# A nanobody against the UPF0235 protein DRH37_04175

The surface that the nanobody covered on the UPF0235 protein DRH37_04175 ran from an N-terminal loop along the following strand, and took in neighbouring strands and a helix near the C terminus. The binder's CDR3 loop paired with the N-terminal strand and reached the helix, while CDR1 and CDR2 met the strands from alongside.

Target sequence: MSEDLQTIIHIRVLPRASRNEIVCSDDGTIRVKLTAPPVGGRANKALQKLLAARLGVPKRHVEIVSGERSRGKSIRVRGLTEKEIRTRLVQPGVHP

Starting nanobody: QVKLEESGGGSVQTGGSLRLTCAASGRTSSLFIMGWFRQAPGKEREFVSGITRSGGVLGYADSVKGRFTISRDNAKNTVDLQMNSLKPEDTAIYYCAARRRGFITNDGEGVDYWGQGTQVTVSS

Modelled complex:
């Protein structure tokens, strides 16, 4: 895959959850549960960190491109295909 | 089935503006993302911008940031691309694209529906 590959995913953040969790529904909807409250940049940093860790990429490859103050957010991921992103988001702690 | 039809293309001088519209017909309620790709002569098709049904903008290609604005009207089933401060390098065929999933790649892999394209030509 090209290192220029960029995939933008749309997610929904569910704050104040009991644990951090990523759920991908059959229709392709991705919900990200965060323990953090939905307050400003802290929730956004927590989201970026969680996604980067789960996807196995550097944090700089995960960028919030819209929805900074919204539960519906668009995230740019560099260097992974859609299939790789979906696989890694569903299988916690496993990176091919 | 979904059909996508682009309009608003044409020729303008450098610095000019154009507004592209893509109208979707058919089973449009399933279209999560609508957006635009473009293909310049001799180049591969590239992502320009996209927008979700809820109005979430999926970013812009670096080469068009600050000059192009995407918007979507769910009542009309249209997506628009306002293109300002046009440059010769914006010359391309612009394609409307739609996806039923909340993913879009910059190479267009997995796009569910494509329009026929509309030519934009920017002269010096």
């Amino acid at each position: 895959m090209s290192e220029d590959l960029q995939t933008i995913i749309h997610i929904r953040v569910l704050p104040r959850a009991s644990r951090n969790e990523i759920v991908c529904s059959d229709d392709g909807t991705i919900r990200v549960k965060l323990t953090a409250p939905p307050v400003g940049g802290r929730a956004n940093k927590a989201l970026q960190k969680l996604l980067a860790a789960r996807l196995g990429v550097p944090k700089r490859h995960v960028e919030i491109v819209s929805g900074e103050r919204s539960r519906g957010k668009s995230i740019r991921v560099r260097g992974l295909t859609e299939k790789e992103i979906r696989t890694r988001l569903v299988q916690p702690g496993v990176h091919p | 089935q979904v059909k996508l039809e682009e309009s608003g293309g044409g020729s303008v001088q450098t610095g000019g503006s154009l507004r592209l519209t893509c109208a979707a017909s058919g089973r449009t309620s399933s279209l999560f993302i609508m957006g635009w790709f473009r293909q310049a002569p001799g180049k591969e098709r590239e992502f320009v911008s996209g927008i979700t049904r809820s109005g979430g903008v999926l970013g812009y290609a670096d080469s068009v940031k600050g000059r192009f604005t995407i918007s979507r009207d769910n009542a009309k089933n249209t997506v628009d691309l306002q293109m300002n401060s046009l440059k010769p390098e914006d010359t391309a065929i612009y394609y409307c694209a739609a996806r039923r999933r909340g993913f879009i790649t910059n190479d267009g892999e997995g796009v569910d529906y494509w329009g026929q394209g509309t030519q934009v030509t920017v002269s010096s």

The structures were computed rather than measured, as was every verdict on whether binding rose, fell or held. Residues are numbered sequentially along each chain, not by an antibody scheme. Each candidate was built on and compared with the parent sequence, the best design up to that point, and its substitutions were carried forward only if it ranked higher.

## 1. Thr105Lys

With Thr105Lys in CDR3, the binder ranked far below the parent sequence in predicted binding. The threonine had rested against Leu5 in the target's N-terminal loop, whereas the lysine variant had no reliable bound structure. A long, charged side chain was probably a poor replacement for a compact one beside this hydrophobic residue.

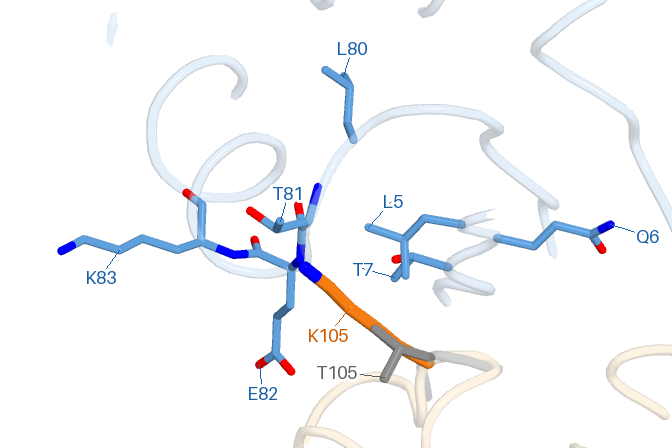
Thr105Lys overlaid on the parent's pose near target Leu5, Gln6 and Thr7, with the old side chain gray, the new one orange and target residues blue. Each close-up shows one of several predicted models, with close polar atoms joined by dashes; only those that persist from model to model count as bonds in the text.

## 2. Ser54Asp and Gly56Leu

The computed verdict was that Ser54Asp and Gly56Leu, both in CDR2, together weakened binding greatly. Ser54 had made no lasting contact, and Gly56 had only grazed the target's Ser66 and Ser74. The candidate could not be placed on the target with confidence. Leucine may have crowded a spot suited to glycine, but its effect could not be separated from that of the new negative charge.

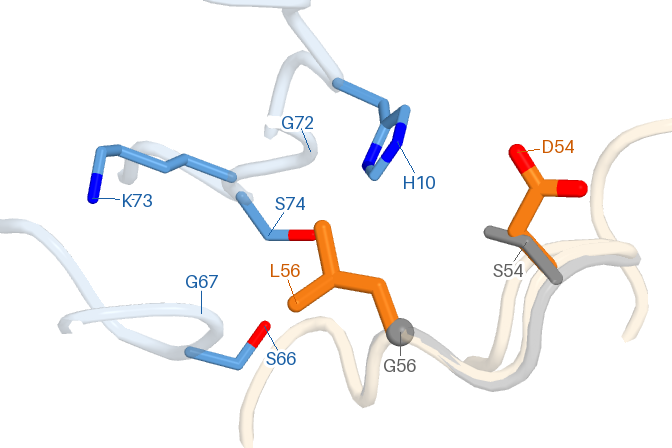
Ser54Asp and Gly56Leu overlaid on the parent's pose near target His10, Ser66 and Ser74.

## 3. Phe103Leu

The model estimated that Phe103Leu in CDR3 diminished binding sharply. The phenylalanine ring had sat among the target's strand residues Ile9 and Ile30 and its helix residues Glu82, Ile85 and Arg86. With leucine, no dependable complex emerged. Hydrophobicity alone seemed insufficient here, perhaps because the smaller side chain could not span the space between strands and helix.

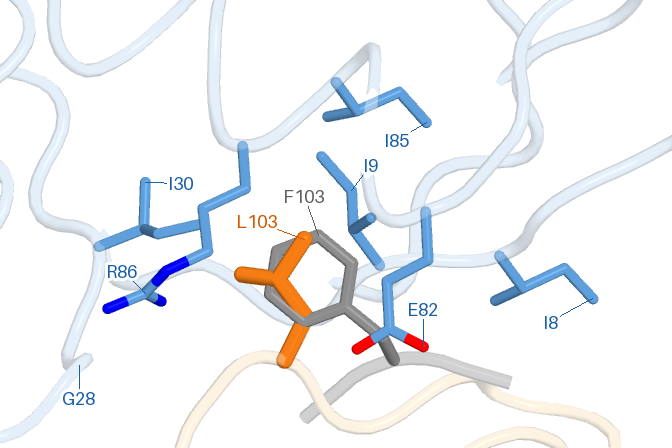
Phe103Leu with target Ile9, Ile30, Glu82, Ile85 and Arg86.

## 4. Thr105Ser

Predicted binding after Thr105Ser was much reduced. The parent's CDR3 contact with target Leu5 gave way to an uncertain binding arrangement. Serine keeps threonine's hydroxyl but lacks its methyl group and β-branching, so the result suggested that this branched shape mattered, either for packing or for holding the backbone extended.

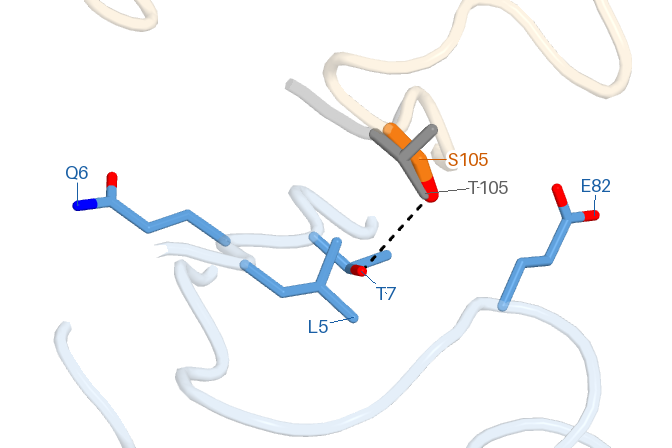
Thr105Ser with target Leu5, Gln6, Thr7 and Glu82.

## 5. Val57Leu

Val57Leu in CDR2 was predicted to make the binder more potent than the parent sequence. Valine had formed a backbone hydrogen bond to the target's Ser66. Leucine kept that bond, added one to Ser74 and packed against Ser66. Its longer reach may have seated the loop more closely on these small strand residues.

This candidate became the parent sequence. In its structure, the binder's Phe103 also touched target Thr7, and Thr105 hydrogen-bonded to the same residue.

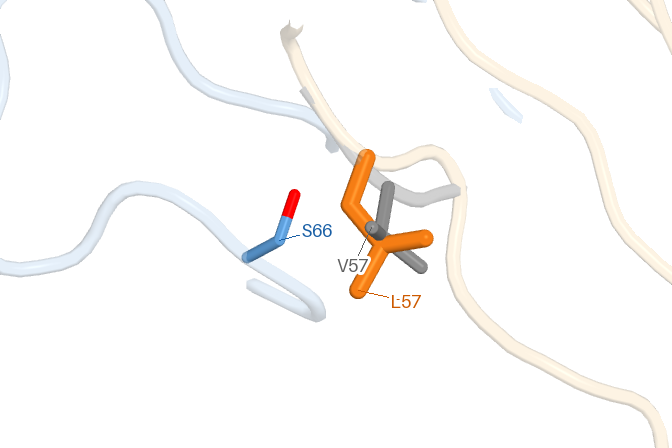
Val57Leu beside target Ser66.

## 6. Phe103Trp and Thr105Val

Phe103Trp with Thr105Val, both in CDR3, was expected to lower affinity greatly. In the parent, Phe103 had lain between the target's strands and helix, while Thr105 had touched Leu5 and hydrogen-bonded to Thr7. The new pair yielded no trustworthy complex. Valine cannot make that side-chain bond and tryptophan needs more room, so either could have been responsible.

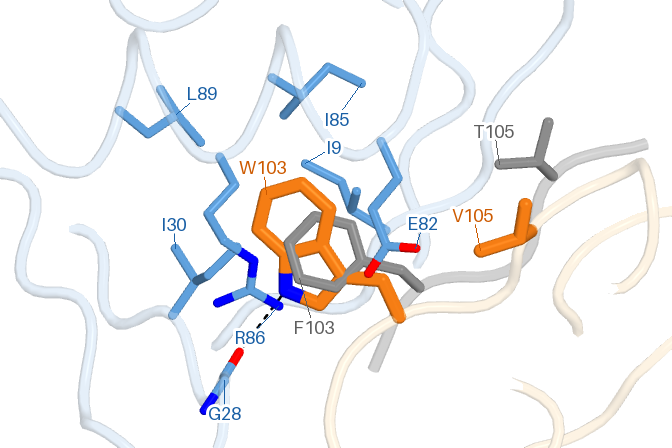
Phe103Trp and Thr105Val with target Ile9, Ile30, Glu82, Ile85 and Arg86.

## 7. Leu58Asp

With Leu58Asp in CDR2, the modelled binder fell far below the parent sequence. Leucine had packed against Ile8 on the target's N-terminal strand, and with aspartate the position of the binder became uncertain. A carboxylate pressed against isoleucine would lose water without gaining a polar partner, a plausible source of the penalty.

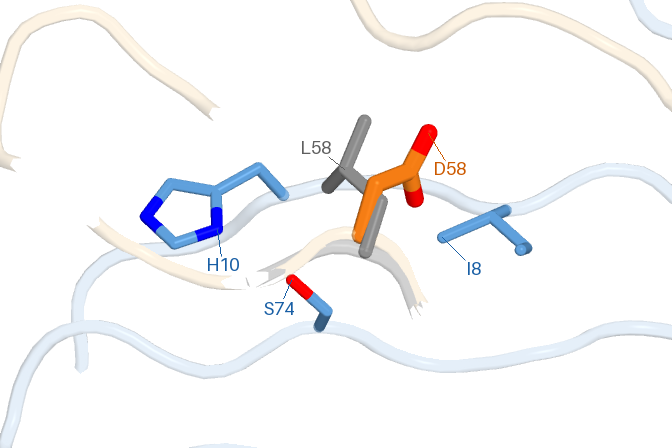
Leu58Asp overlaid on the parent's pose near target Ile8, His10 and Ser74.

## 8. Phe103Trp

The prediction for Phe103Trp alone was much weaker binding. Phenylalanine's contacts with target Thr7, Ile9, Ile30 and the helix were replaced by no credible bound structure. The larger ring apparently did not fit with the rest of CDR3 as it stood. This substitution was enough to account for the result of candidate 6, leaving the effect of Thr105Val unknown.

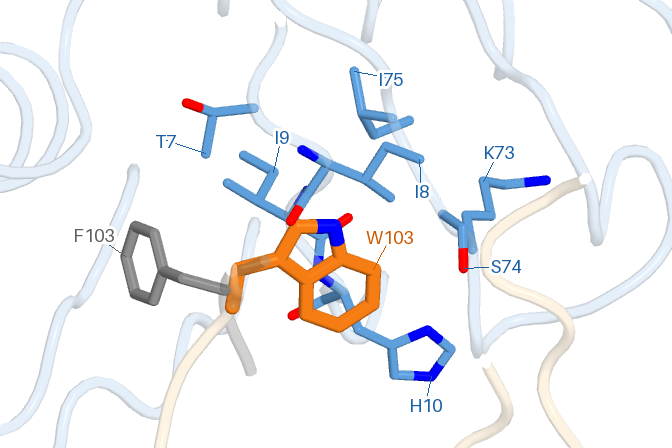
Phe103Trp overlaid on the parent's pose near target Thr7, Ile8, Ile9 and His10.

## 9. Leu58Pro

The model estimated that Leu58Pro diminished binding severely. The CDR2 leucine had covered target Ile8, but the proline variant found no well-defined placement. Although nonpolar, proline has little reach and constrains the backbone, so it may have both uncovered Ile8 and distorted the neighbouring segment.

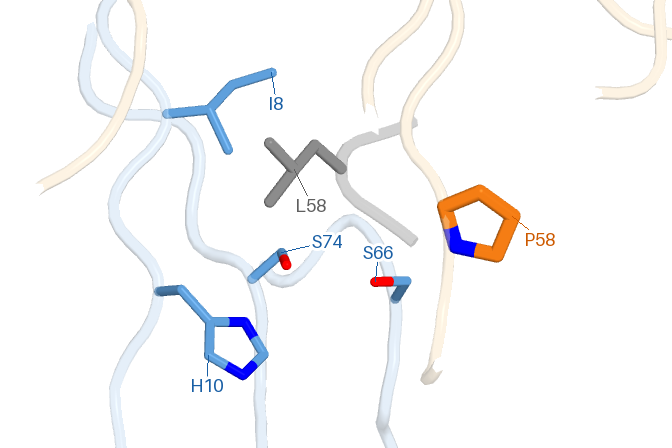
Leu58Pro overlaid on the parent's pose near target Ile8, His10, Ser66 and Ser74.

## 10. Gly102Asn and Phe103Trp

Computed binding after Gly102Asn and Phe103Trp was improved, and this CDR3 pair entered the parent sequence. Asn102 kept glycine's backbone pairing with target His10, added a further hydrogen bond to that backbone, and packed against Thr29 and Ile30. Trp103 retained most of phenylalanine's contacts, reached Leu89 and Val90 on the helix, and hydrogen-bonded to Glu82 where phenylalanine had only packed.

Elsewhere, the binder's Asp107 met target Leu5 and its Glu109 met Glu82, while framework Phe47 left Ile8 and Thr105 left Leu5. Since tryptophan alone had fared badly, asparagine may have set the loop in a shape that accommodated the larger ring. Gly102Asn was never tested by itself.

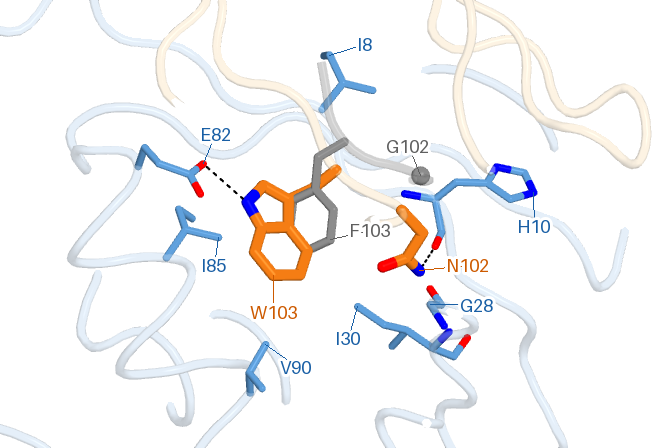
Gly102Asn and Phe103Trp with target His10, Ile30, Glu82, Ile85 and Val90.

## 11. Leu58Ser

Leu58Ser was predicted to leave the binder far less potent than the parent sequence. Leucine had still been packing against target Ile8, and serine gave no convincing complex. With charged, cyclic and small polar replacements all unfavorable, the simplest inference was that this CDR2 position needed a hydrophobic side chain long enough to cover Ile8.

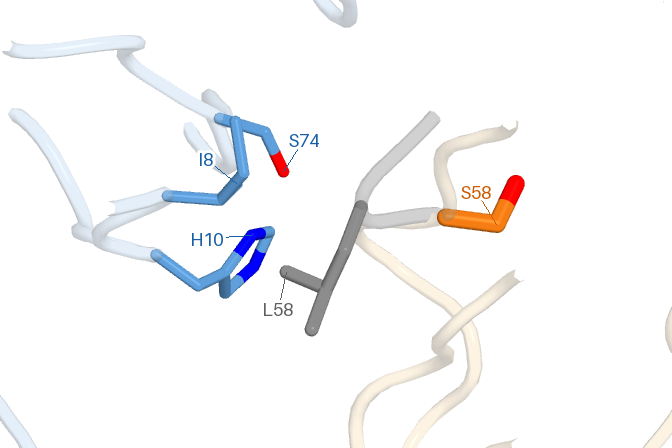
Leu58Ser overlaid on the parent's pose near target Ile8, His10 and Ser74.

## 12. Arg99Val

Arg99Val in CDR3 was expected to lower affinity. Arginine had formed a salt bridge with the target's Glu82, despite lying near the like-charged Arg86. Valine made no persistent contact, and the binder shifted on the target.

Its Asn102 and Trp103 lost target Ile30, and Trp103 also lost Thr7 while gaining packing against Glu82. The binder's Phe47 and Thr105 returned to Ile8 and Leu5, respectively. The salt bridge had probably helped to position CDR3, a benefit that outweighed the nearby repulsion.

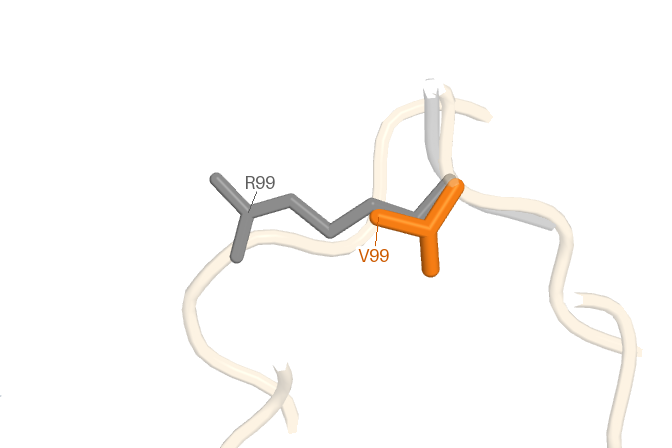
Arg99Val with the parent laid onto the candidate's pose, where no target residue lay close enough to be drawn.

## 13. Phe32Leu

With Phe32Leu in CDR1, the binder ranked above the parent sequence in predicted binding and replaced it. Phenylalanine had touched the target's His10 and Thr29, whereas leucine lay against Gly28 and Thr29. The binder's Asn102 lost its extra hydrogen bond to His10 and its contact with Ile30, though the backbone pairing remained. A smaller side chain may have fitted this strand better, but the contacts alone did not explain the gain.

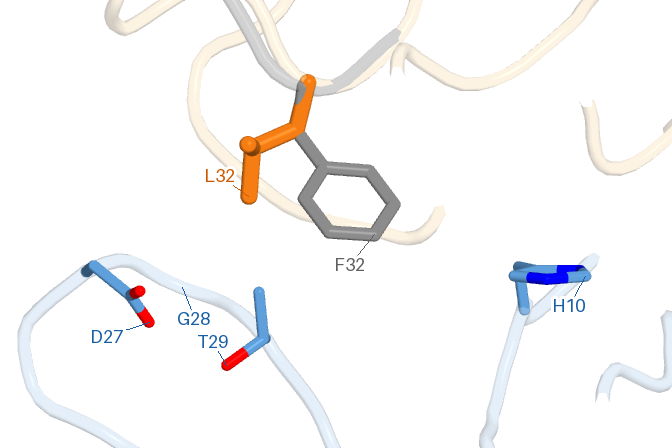
Phe32Leu with target His10, Asp27, Gly28 and Thr29.

## 14. Leu32Ile and Arg99Thr

The calculation suggested that Leu32Ile in CDR1 and Arg99Thr in CDR3 together weakened binding greatly. The parent had packed against target Gly28 and Thr29 through Leu32 and formed a salt bridge to Glu82 through Arg99. The candidate had no reliable pose. Removing the positive charge was a likely contributor, given the valine result, although isoleucine's different branching could also have mattered.

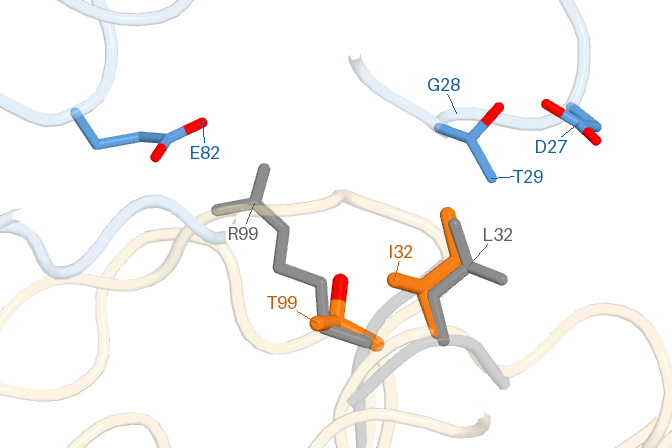
Leu32Ile and Arg99Thr overlaid on the parent's pose near target Gly28, Thr29 and Glu82.

## 15. Leu32Phe and Trp103Ile

The model estimated that Leu32Phe with Trp103Ile diminished binding sharply. In CDR1, the restored phenylalanine lost leucine's hold on target Gly28 and Thr29. In CDR3, Ile103 touched Thr7, Ile9 and Glu82, but gave up Ile30, the rest of the helix and the hydrogen bond to Glu82.

The binder's Thr105 now packed against target Thr7 instead of hydrogen-bonding to it, Asp107 and Glu109 lost their contacts, Phe47 regained Ile8, and Arg101 came near the like-charged Arg86. Candidate 10 had differed only in having Trp103, so the smaller isoleucine probably caused much of the decline.

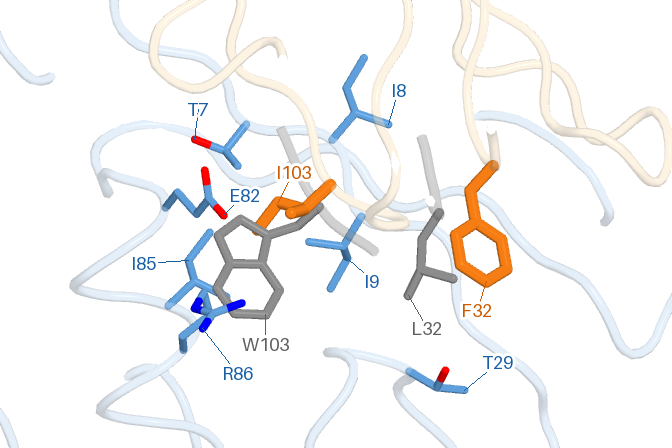
Leu32Phe and Trp103Ile with target Thr7, Ile9, Thr29, Glu82, Ile85 and Arg86.

## 16. Arg99Leu

Predicted binding after Arg99Leu was greatly reduced. Leucine could not reproduce the CDR3 salt bridge to target Glu82, and the complex was no longer modelled with confidence. Every replacement tried here had removed the charge, which pointed to the ionic pairing as arginine's main contribution. The contacts did not show why leucine cost more than valine had in an earlier parent.

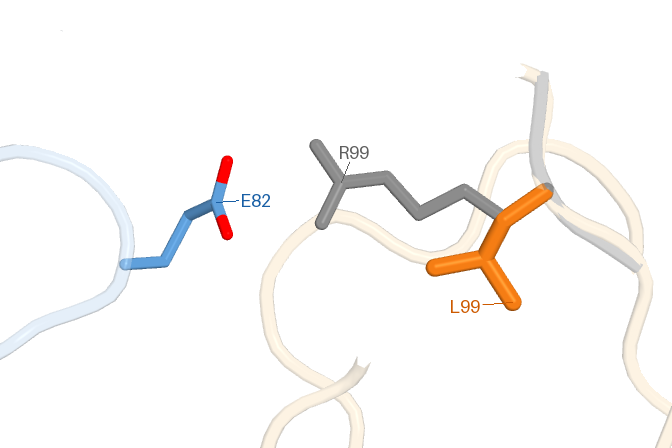
Arg99Leu overlaid on the parent's pose near target Glu82.

## 17. Gly56Asn

Gly56Asn in CDR2 was predicted to render the binder far less potent than the parent sequence. Glycine had only brushed the target's His10, while asparagine packed against it and formed a hydrogen bond. These added contacts did not explain the loss. Glycine allows backbone angles that most residues resist, so a side chain here may have strained the loop, as leucine may have done in candidate 2.

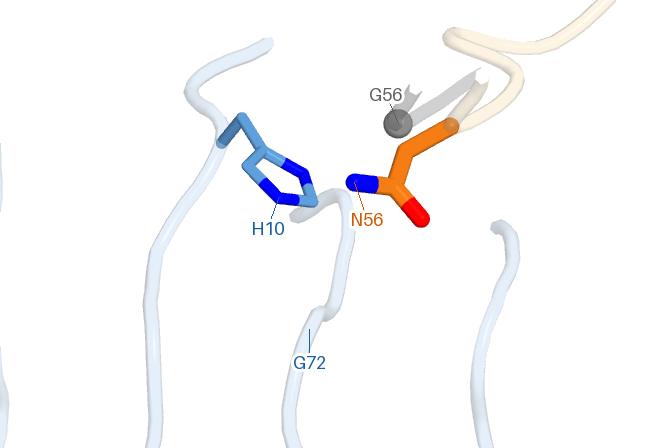
Gly56Asn with target His10 and Gly72.

## 18. Arg101Met

Arg101Met in CDR3 was expected to leave affinity about the same, and the parent sequence was retained. Arginine had made only glancing contact with target Gly28, Arg86 and Val90. Methionine packed against Gly28, and the binder's Asn102 gained a backbone hydrogen bond to that residue. Neither the new contacts nor the removal of a charge near Arg86 brought a clear benefit, suggesting a tolerant position at the rim.

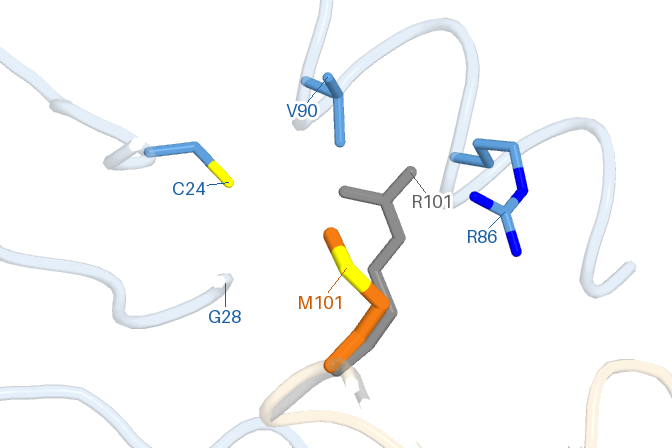
Arg101Met with target Gly28, Arg86 and Val90.

## 19. Trp103Gln

With Trp103Gln, the binder ranked far below the parent sequence in computed binding. The CDR3 tryptophan had spanned the target's strands and helix while hydrogen-bonding to Glu82, and glutamine left no dependable bound structure. An amide can donate a similar bond, but it presumably could not replace the broad nonpolar face presented to Ile9, Ile30, Ile85, Leu89 and Val90.

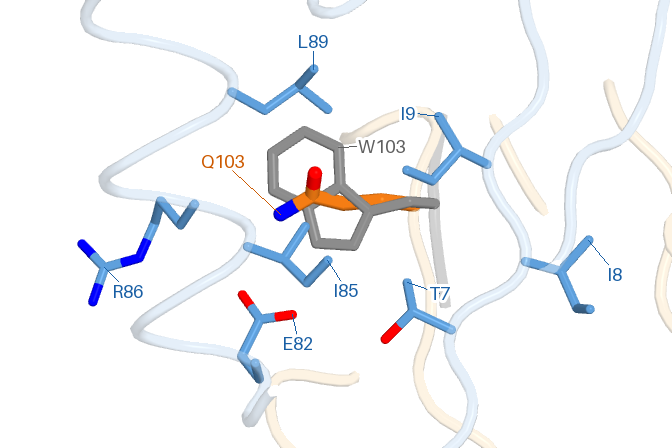
Trp103Gln overlaid on the parent's pose near target Ile9, Glu82, Ile85, Arg86 and Leu89.

## What the target asked of a binder

The best design overall was candidate 13, carrying Phe32Leu, Val57Leu, Gly102Asn and Phe103Trp. It ranked far above the starting nanobody in predicted binding, and its interface was modelled with confidence.

Final nanobody: QVKLEESGGGSVQTGGSLRLTCAASGRTSSLLIMGWFRQAPGKEREFVSGITRSGGLLGYADSVKGRFTISRDNAKNTVDLQMNSLKPEDTAIYYCAARRRNWITNDGEGVDYWGQGTQVTVSS

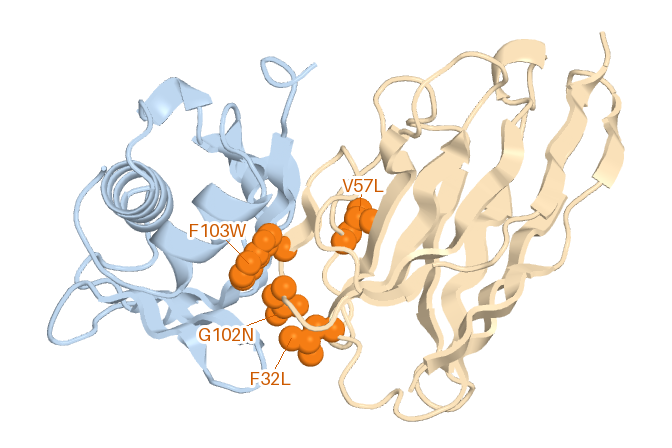
The whole final complex, with the target pale blue, the binder pale orange and the side chains that differ from the start shown as orange spheres.

The predictions favored an interface centred on CDR3, with the backbones of binder residues 102, 104 and 106 paired to target His10, Ile8 and Gln6. Position 103 needed a large aromatic side chain between the target's strands and helix, and tryptophan surpassed phenylalanine only when accompanied by Asn102. Arginine was preferred at 99, opposite target Glu82, and threonine at 105, beside Thr7.

Around this core, the predictions favored leucine at binder position 58 to cover target Ile8, at 57 beside Ser66 and Ser74, and at 32 against Gly28 and Thr29. Position 101 accepted arginine or methionine. They argued against a side chain at 56, a polar residue or proline at 58, an uncharged residue at 99, a smaller nonaromatic residue at 103, and lysine or serine at 105. Additional contacts were no guarantee of a higher ranking, and a substitution's predicted value could depend on its neighbour.